Mutations in a minibinder against a CO dehydrogenase flavoprotein domain

The target is a CO dehydrogenase flavoprotein C-terminal domain-containing protein.

Target sequence: MAAVAVQISLDSSGVCSYAGIGLTAVGNTNLRAKKAEQTILGKTLDDKVIEEAAQAASEECKPVDDPLRGSAEYKRAMVKVLTKRALKRALERAKGGV

Starting binder sequence: MELEEKNLTVEEAIEAIEEFLEAIDDDDEVEIDIEAENKKTGRVGFIVIEAEDVEEARKMLEMAKEFLEEMGADDDLELIVRARVPHN

Folding the sequences together gives this model.
């Protein structure tokens, strides 16, 4: 169990001019993945940059072990997967906006 | 059980998801996707929720609402919401 929220803006050259990445359900409070945000800000979002941001988000989260809902290690892995998915989907929407 | 609705405001999207959550069992796992675009600024957002029960989904939805409000005025946002109980 985890939740990831992303929002991005791209400039006319396709460079990320705004980045917001929020994480929850990995601890008691909502968390902003500030290092992941800085990883993408000012860059073109290709697969490598998205992977780096997702890795940073997984390292920034503060998961709590839960015997019923998963280990902290499992929750970090979920954050990485969900962050990649959310960033890819947001990028597709930003490029394909008709 | 599945939900998909397009062209929603934030308020409509939250209401639709809350109604979906009321219609399923409290112990059901829930997957929620929210796509958002601010038509005025071009900002886009995507929110993914994978909750193990309805109570967790509701808590995660509060974060989603705050995040969407940061994206812009409700009149400027266009949302697509999807929710489902995964099959085993």

All structures and binding effects described here come from computation, not from experiment.

1. What does E70Q, in the binder's second helix, do to the starting design? Result: Predicted affinity is about the same, so the starting design remains the baseline. Glu70 hydrogen-bonds to the target's Gln7 and forms a salt bridge with its Arg32. Neutral Gln70 loses both and only grazes Gln7, which suggests that these polar contacts contribute little.

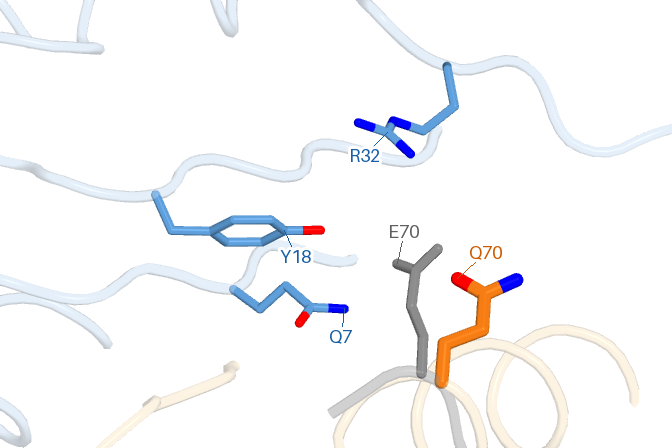
E70Q with the target's Gln7, Tyr18 and Arg32, showing the old side chain in gray, the new one in orange and target residues in blue. Here and below, any dashes link polar atoms that lie close in one sampled model; the discussion ignores those that don't recur across predictions.

2. How does E50K+E78L, in the binder's third and fourth strands, compare with the baseline? Result: The modelled interaction hardly changes, and neither mutation is kept. Lys50 retains the backbone hydrogen bonding to the target's Ala2 and the contact with Leu82, but leaves Met78 and puts a positive charge near Arg85, formerly a salt-bridge partner. Binder residue 78 only brushes the target's Arg93 as either Glu or Leu. Tolerance of the charge reversal suggests that the Arg85 bridge is dispensable.

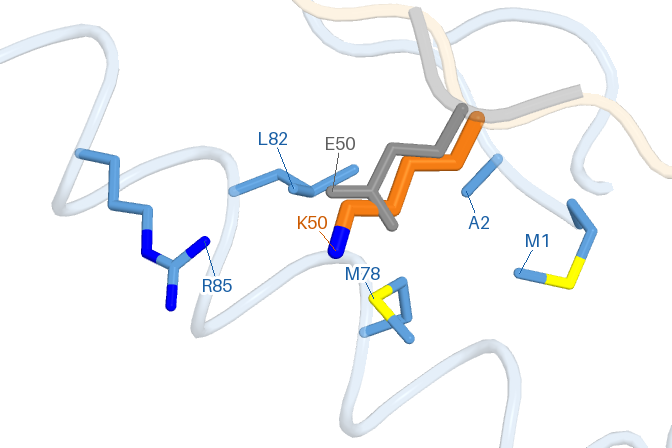
E50K with the target's Met1, Ala2, Met78, Leu82 and Arg85.

3. What follows from E56T in the second helix? Result: The variant is an equivalent predicted binder, and the baseline stands. Glu56 rests against the target's Met1 and Arg69 and pairs with the arginine's charge. The shorter, uncharged threonine scarcely reaches either, so this patch seems to matter little.

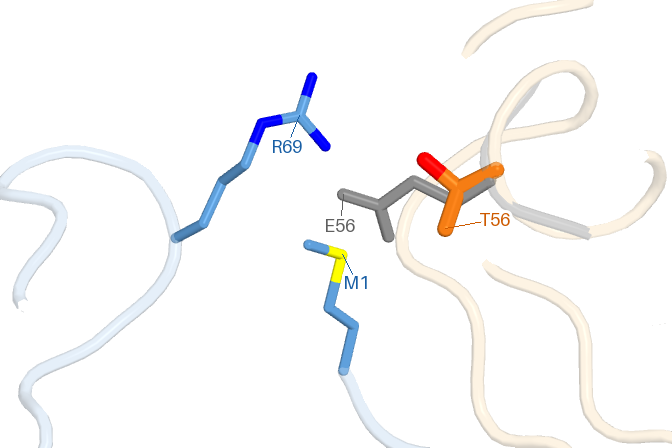
E56T with the target's Met1 and Arg69.

4. Does E66Y, in the same helix, alter the prediction? Result: It is expected to leave affinity much as it is, and is set aside. Glu66 has only a glancing contact with the target's Asn30, and Tyr66 has no consistent partner. An aromatic ring presumably offers little where it finds no surface to cover.

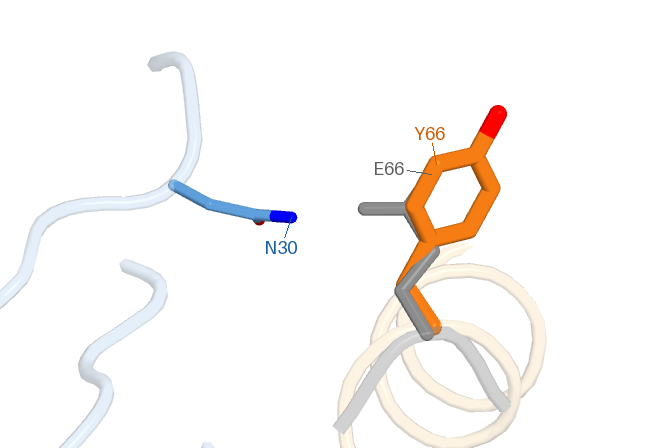
E66Y with the target's Asn30.

5. How does D33Q+E50K, in the second and third strands, fare? Result: Predicted affinity stays level, and the baseline is unchanged. Asp33 has no lasting target contact, while Gln33 just skims the target's Arg85 and Arg89. Lys50 again holds on to Ala2 and Leu82 but loses Met78 and the salt bridge. The binder's Glu31 now pairs with Arg85, which may compensate.

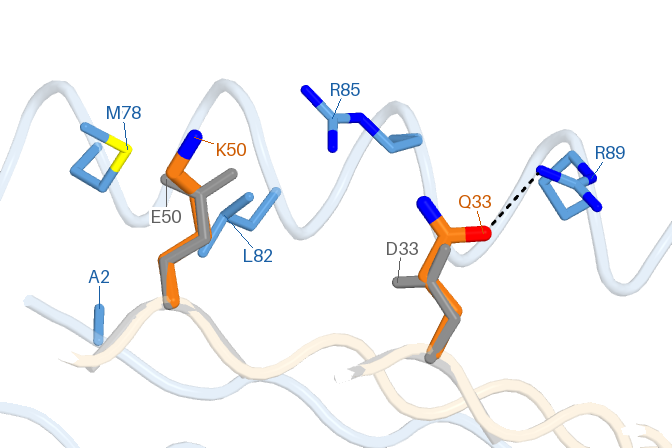
D33Q+E50K with the target's Ala2, Met78, Leu82, Arg85 and Arg89.

6. What is the effect of R43T+M71N, in the third strand and second helix? Result: The modelled interaction gets weaker, and the pair is dropped. Arg43 hydrogen-bonds to the target's Gln7 and Ser9 and lies against Gln7 and Tyr18, whereas Thr43 keeps only the bond to Ser9. Asn71 touches Gln7 as methionine does. Losing arginine's reach across the target's strands is a plausible cause, but the two mutations are not tested separately.

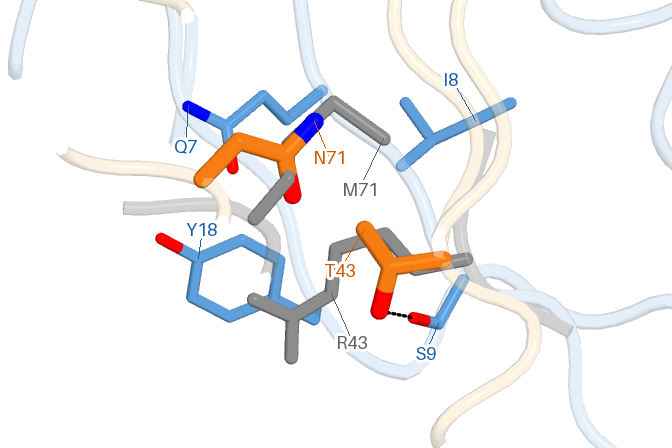
R43T+M71N with the target's Gln7, Ile8, Ser9 and Tyr18.

7. What happens with E50D in the third strand? Result: The variant is neither a better nor a poorer predicted binder, so Glu50 stays. The shorter aspartate gives up the target's Leu82 and the Arg85 salt bridge, but keeps Met78 and forms backbone hydrogen bonds with Met1 as well as Ala2. Backbone pairing survives every side chain tried here so far, which may explain the tolerance.

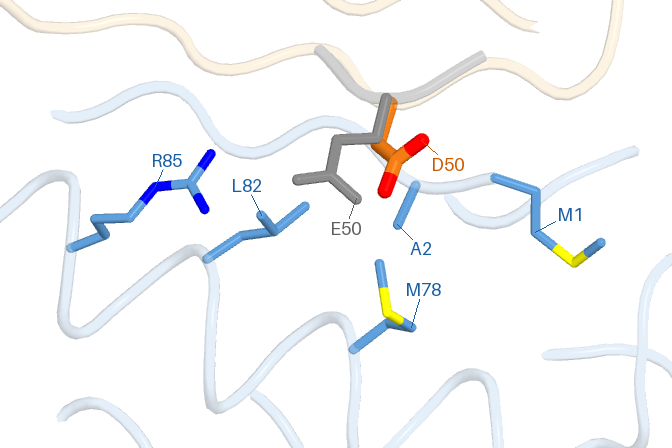
E50D with the target's Met1, Ala2, Met78, Leu82 and Arg85.

8. How does I47V+I49Y, both in the third strand, compare? Result: Predicted affinity is lower, and the baseline keeps both isoleucines. Val47 still meets the target's Ala5, and Tyr49 its Ala3. Nearby, the binder's Glu35 loses its salt bridge to Arg89 and its Glu50 loses contact with Leu82. The altered side-chain sizes may shift how the strand sits, though neither mutation can be singled out.

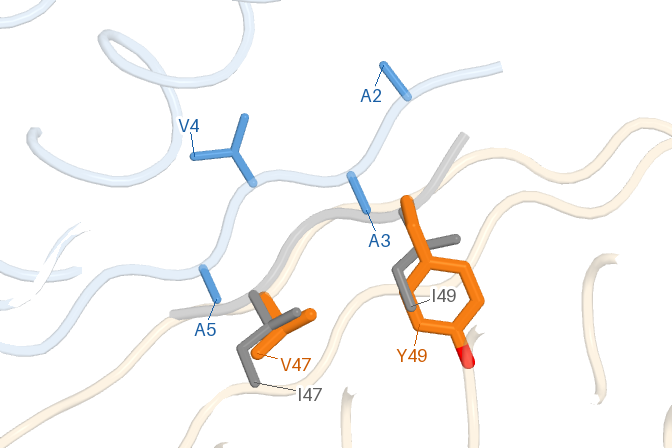
I47V+I49Y with the target's Ala2, Ala3, Val4 and Ala5.

9. What does I47M+E78K, in the third and fourth strands, do? Result: The modelled interaction is about as strong as before, and neither mutation carries forward. Met47 takes over isoleucine's contact with the target's Ala5, and Lys78 brings a like charge near its Arg93. The binder's Arg43 loses its hydrogen bond to Gln7 and its Ile49 loses contact with Ala3, apparently without net cost.

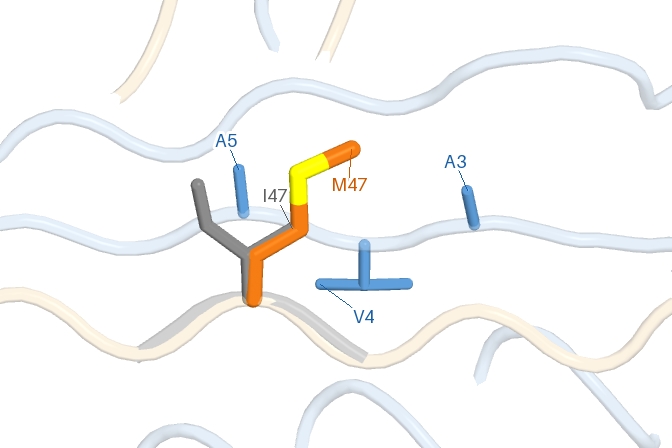
I47M with the target's Ala3, Val4 and Ala5.

10. What about E78Y alone, in the fourth strand? Result: No real change in affinity is expected, and the baseline holds. Tyr78 lies against the target's Arg93, which glutamate hardly reaches. Aromatic rings often stack well with arginine, but this extra contact brings no evident benefit.

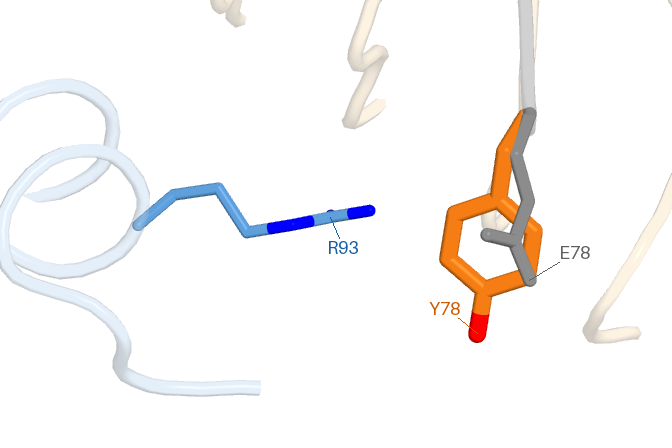
E78Y with the target's Arg93.

11. How does E56Q, in the second helix, affect the design? Result: Predicted affinity is similar, so Glu56 is retained. Glutamine stays in contact with the target's Met1 and Arg69 but cannot form the salt bridge, while the binder's Glu52 gains a hydrogen bond to the Met1 backbone. As with E56T, the charge appears unnecessary.

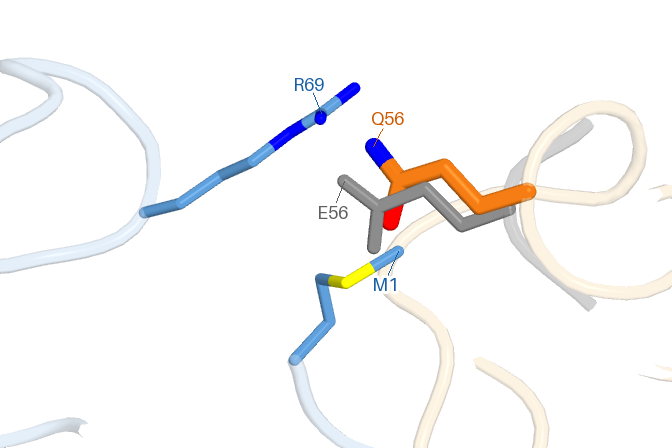
E56Q with the target's Met1 and Arg69.

12. What comes of F46Y+E50M, both in the third strand? Result: The variant is a better predicted binder and becomes the baseline. Tyr46 preserves phenylalanine's backbone pairing with the target's Val6 and its contacts with Ala86 and Arg89, and adds contact with Ala90 and a hydrogen bond to Arg89. Met50 gives up the Arg85 salt bridge but keeps Ala2, Met78 and Leu82. A hydroxyl suits the arginine, and a nonpolar chain suits Met78 and Leu82, so either mutation or both could account for the gain.

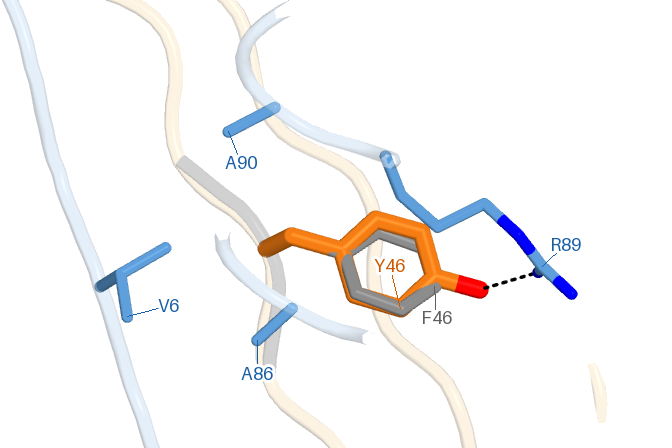
F46Y with the target's Val6, Ala86, Arg89 and Ala90.

13. How does E37D+R43Q, in the second and third strands, compare with this baseline? Result: The pair is expected to reduce affinity and is not kept. Asp37 maintains glutamate's contact and salt bridge with the target's Arg93. Gln43 still hydrogen-bonds to Gln7 but no longer reaches Ser9 or Tyr18, and the binder's Phe67 loses contact with Gly20. As in variant 6, shortening residue 43 is the likely cause, although a second mutation again accompanies it.

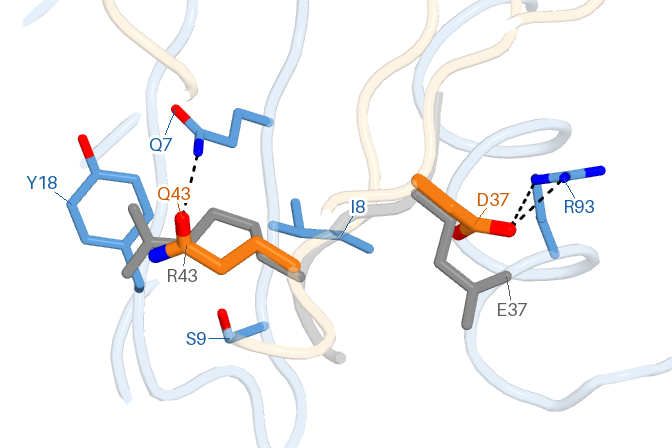
E37D+R43Q with the target's Gln7, Ile8, Ser9, Tyr18 and Arg93.

14. What does M63F, in the second helix, do? Result: Predicted affinity is higher, and Phe63 joins Tyr46 and Met50 in the baseline. In the preceding baseline, Met63 touches the target's Thr24 and Asn30. The ring keeps these and also covers Ala5, Gly22 and Leu23, while the binder's Glu29 gains contact with Met1. Alanine and glycine probably leave a shallow space on the target's sheet that a broad, flat side chain fills well.

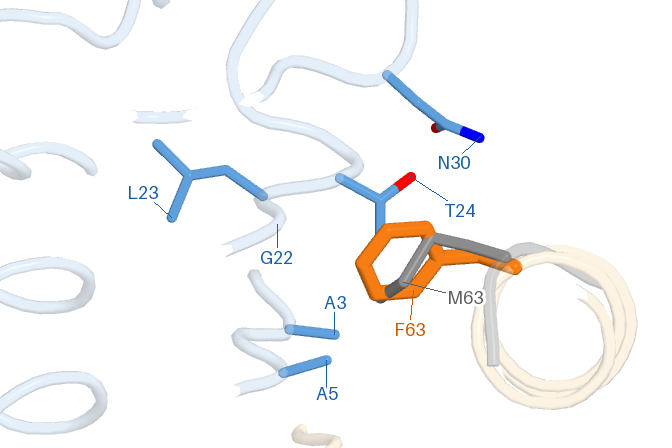
M63F with the target's Ala3, Ala5, Gly22, Leu23, Thr24 and Asn30.

15. How does Y46F+I47L, at neighboring positions in the third strand, fare? Result: The variant is a poorer predicted binder, so the baseline stands. Without the hydroxyl, Phe46 loses the hydrogen bond to the target's Arg89, along with the Ala90 contact. Leu47 still meets Ala5, but the binder's Arg43 loses its hydrogen bonds to Gln7 and Ser9. Either mutation could be responsible.

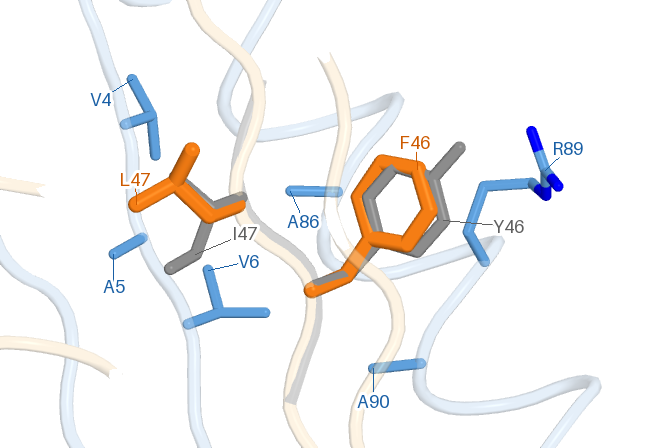
Y46F+I47L with the target's Val4, Ala5, Val6, Ala86, Arg89 and Ala90.

16. What does I47L do by itself? Result: The modelled interaction gets weaker, and Ile47 stays. Leucine touches the target's Ala5 just as isoleucine does, so that contact does not explain the drop. Elsewhere, the binder's Val48 loses contact with Ala86 and its Arg43 loses the bond to Gln7, while its Glu37 and Glu56 gain contacts. Leucine's different branching may seat the strand less well. Because I47L is unfavorable alone, variant 15 does not establish the value of the Tyr46 hydroxyl.

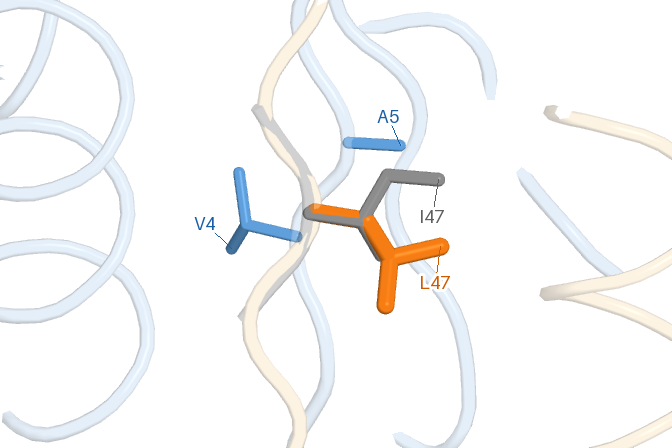
I47L with the target's Val4 and Ala5.

The best design overall carries F46Y+E50M+M63F and is a better predicted binder than the starting design, with a confidently modelled interface.

Final binder sequence: MELEEKNLTVEEAIEAIEEFLEAIDDDDEVEIDIEAENKKTGRVGYIVIMAEDVEEARKMLEFAKEFLEEMGADDDLELIVRARVPHN

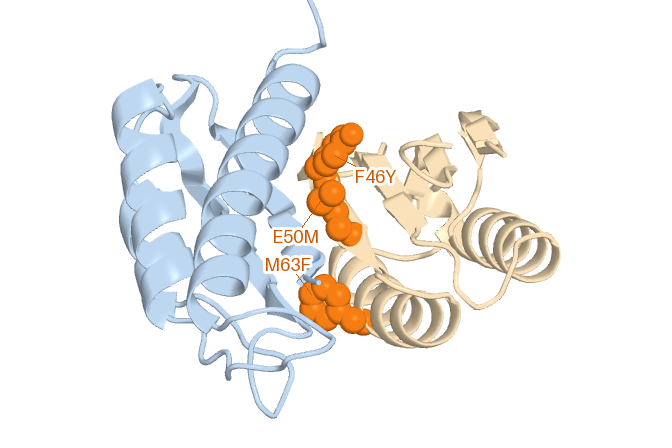
The whole final complex, with the target in pale blue, the binder in pale orange and side chains that differ from the start as orange spheres.

The predictions favor a binder that extends the target's sheet, with binder residues 44, 46, 48 and 50 pairing through their backbones with the target's Ile8, Val6, Val4 and Ala2. Their side chains face the target's helical surface, where the favored set is valine at 44 and 48, tyrosine at 46 beside Arg89, and methionine at 50 against Met78 and Leu82. The last two are supported only as a pair. On the sheet's other face, the predictions favor isoleucine at binder positions 47 and 49 and, most clearly, phenylalanine at 63 over the target's Ala5 and Gly22, flanked by the binder's Met60 and Phe67. Position 43 appears to need arginine's long polar chain to span the target's Gln7, Ser9 and Tyr18.

The predictions argue against leucine at 47, the I47V+I49Y combination and, less certainly, shorter residues at 43. Salt bridges from binder positions 50, 56 and 70 appear expendable, and tyrosine at 66 or 78 brings no predicted gain.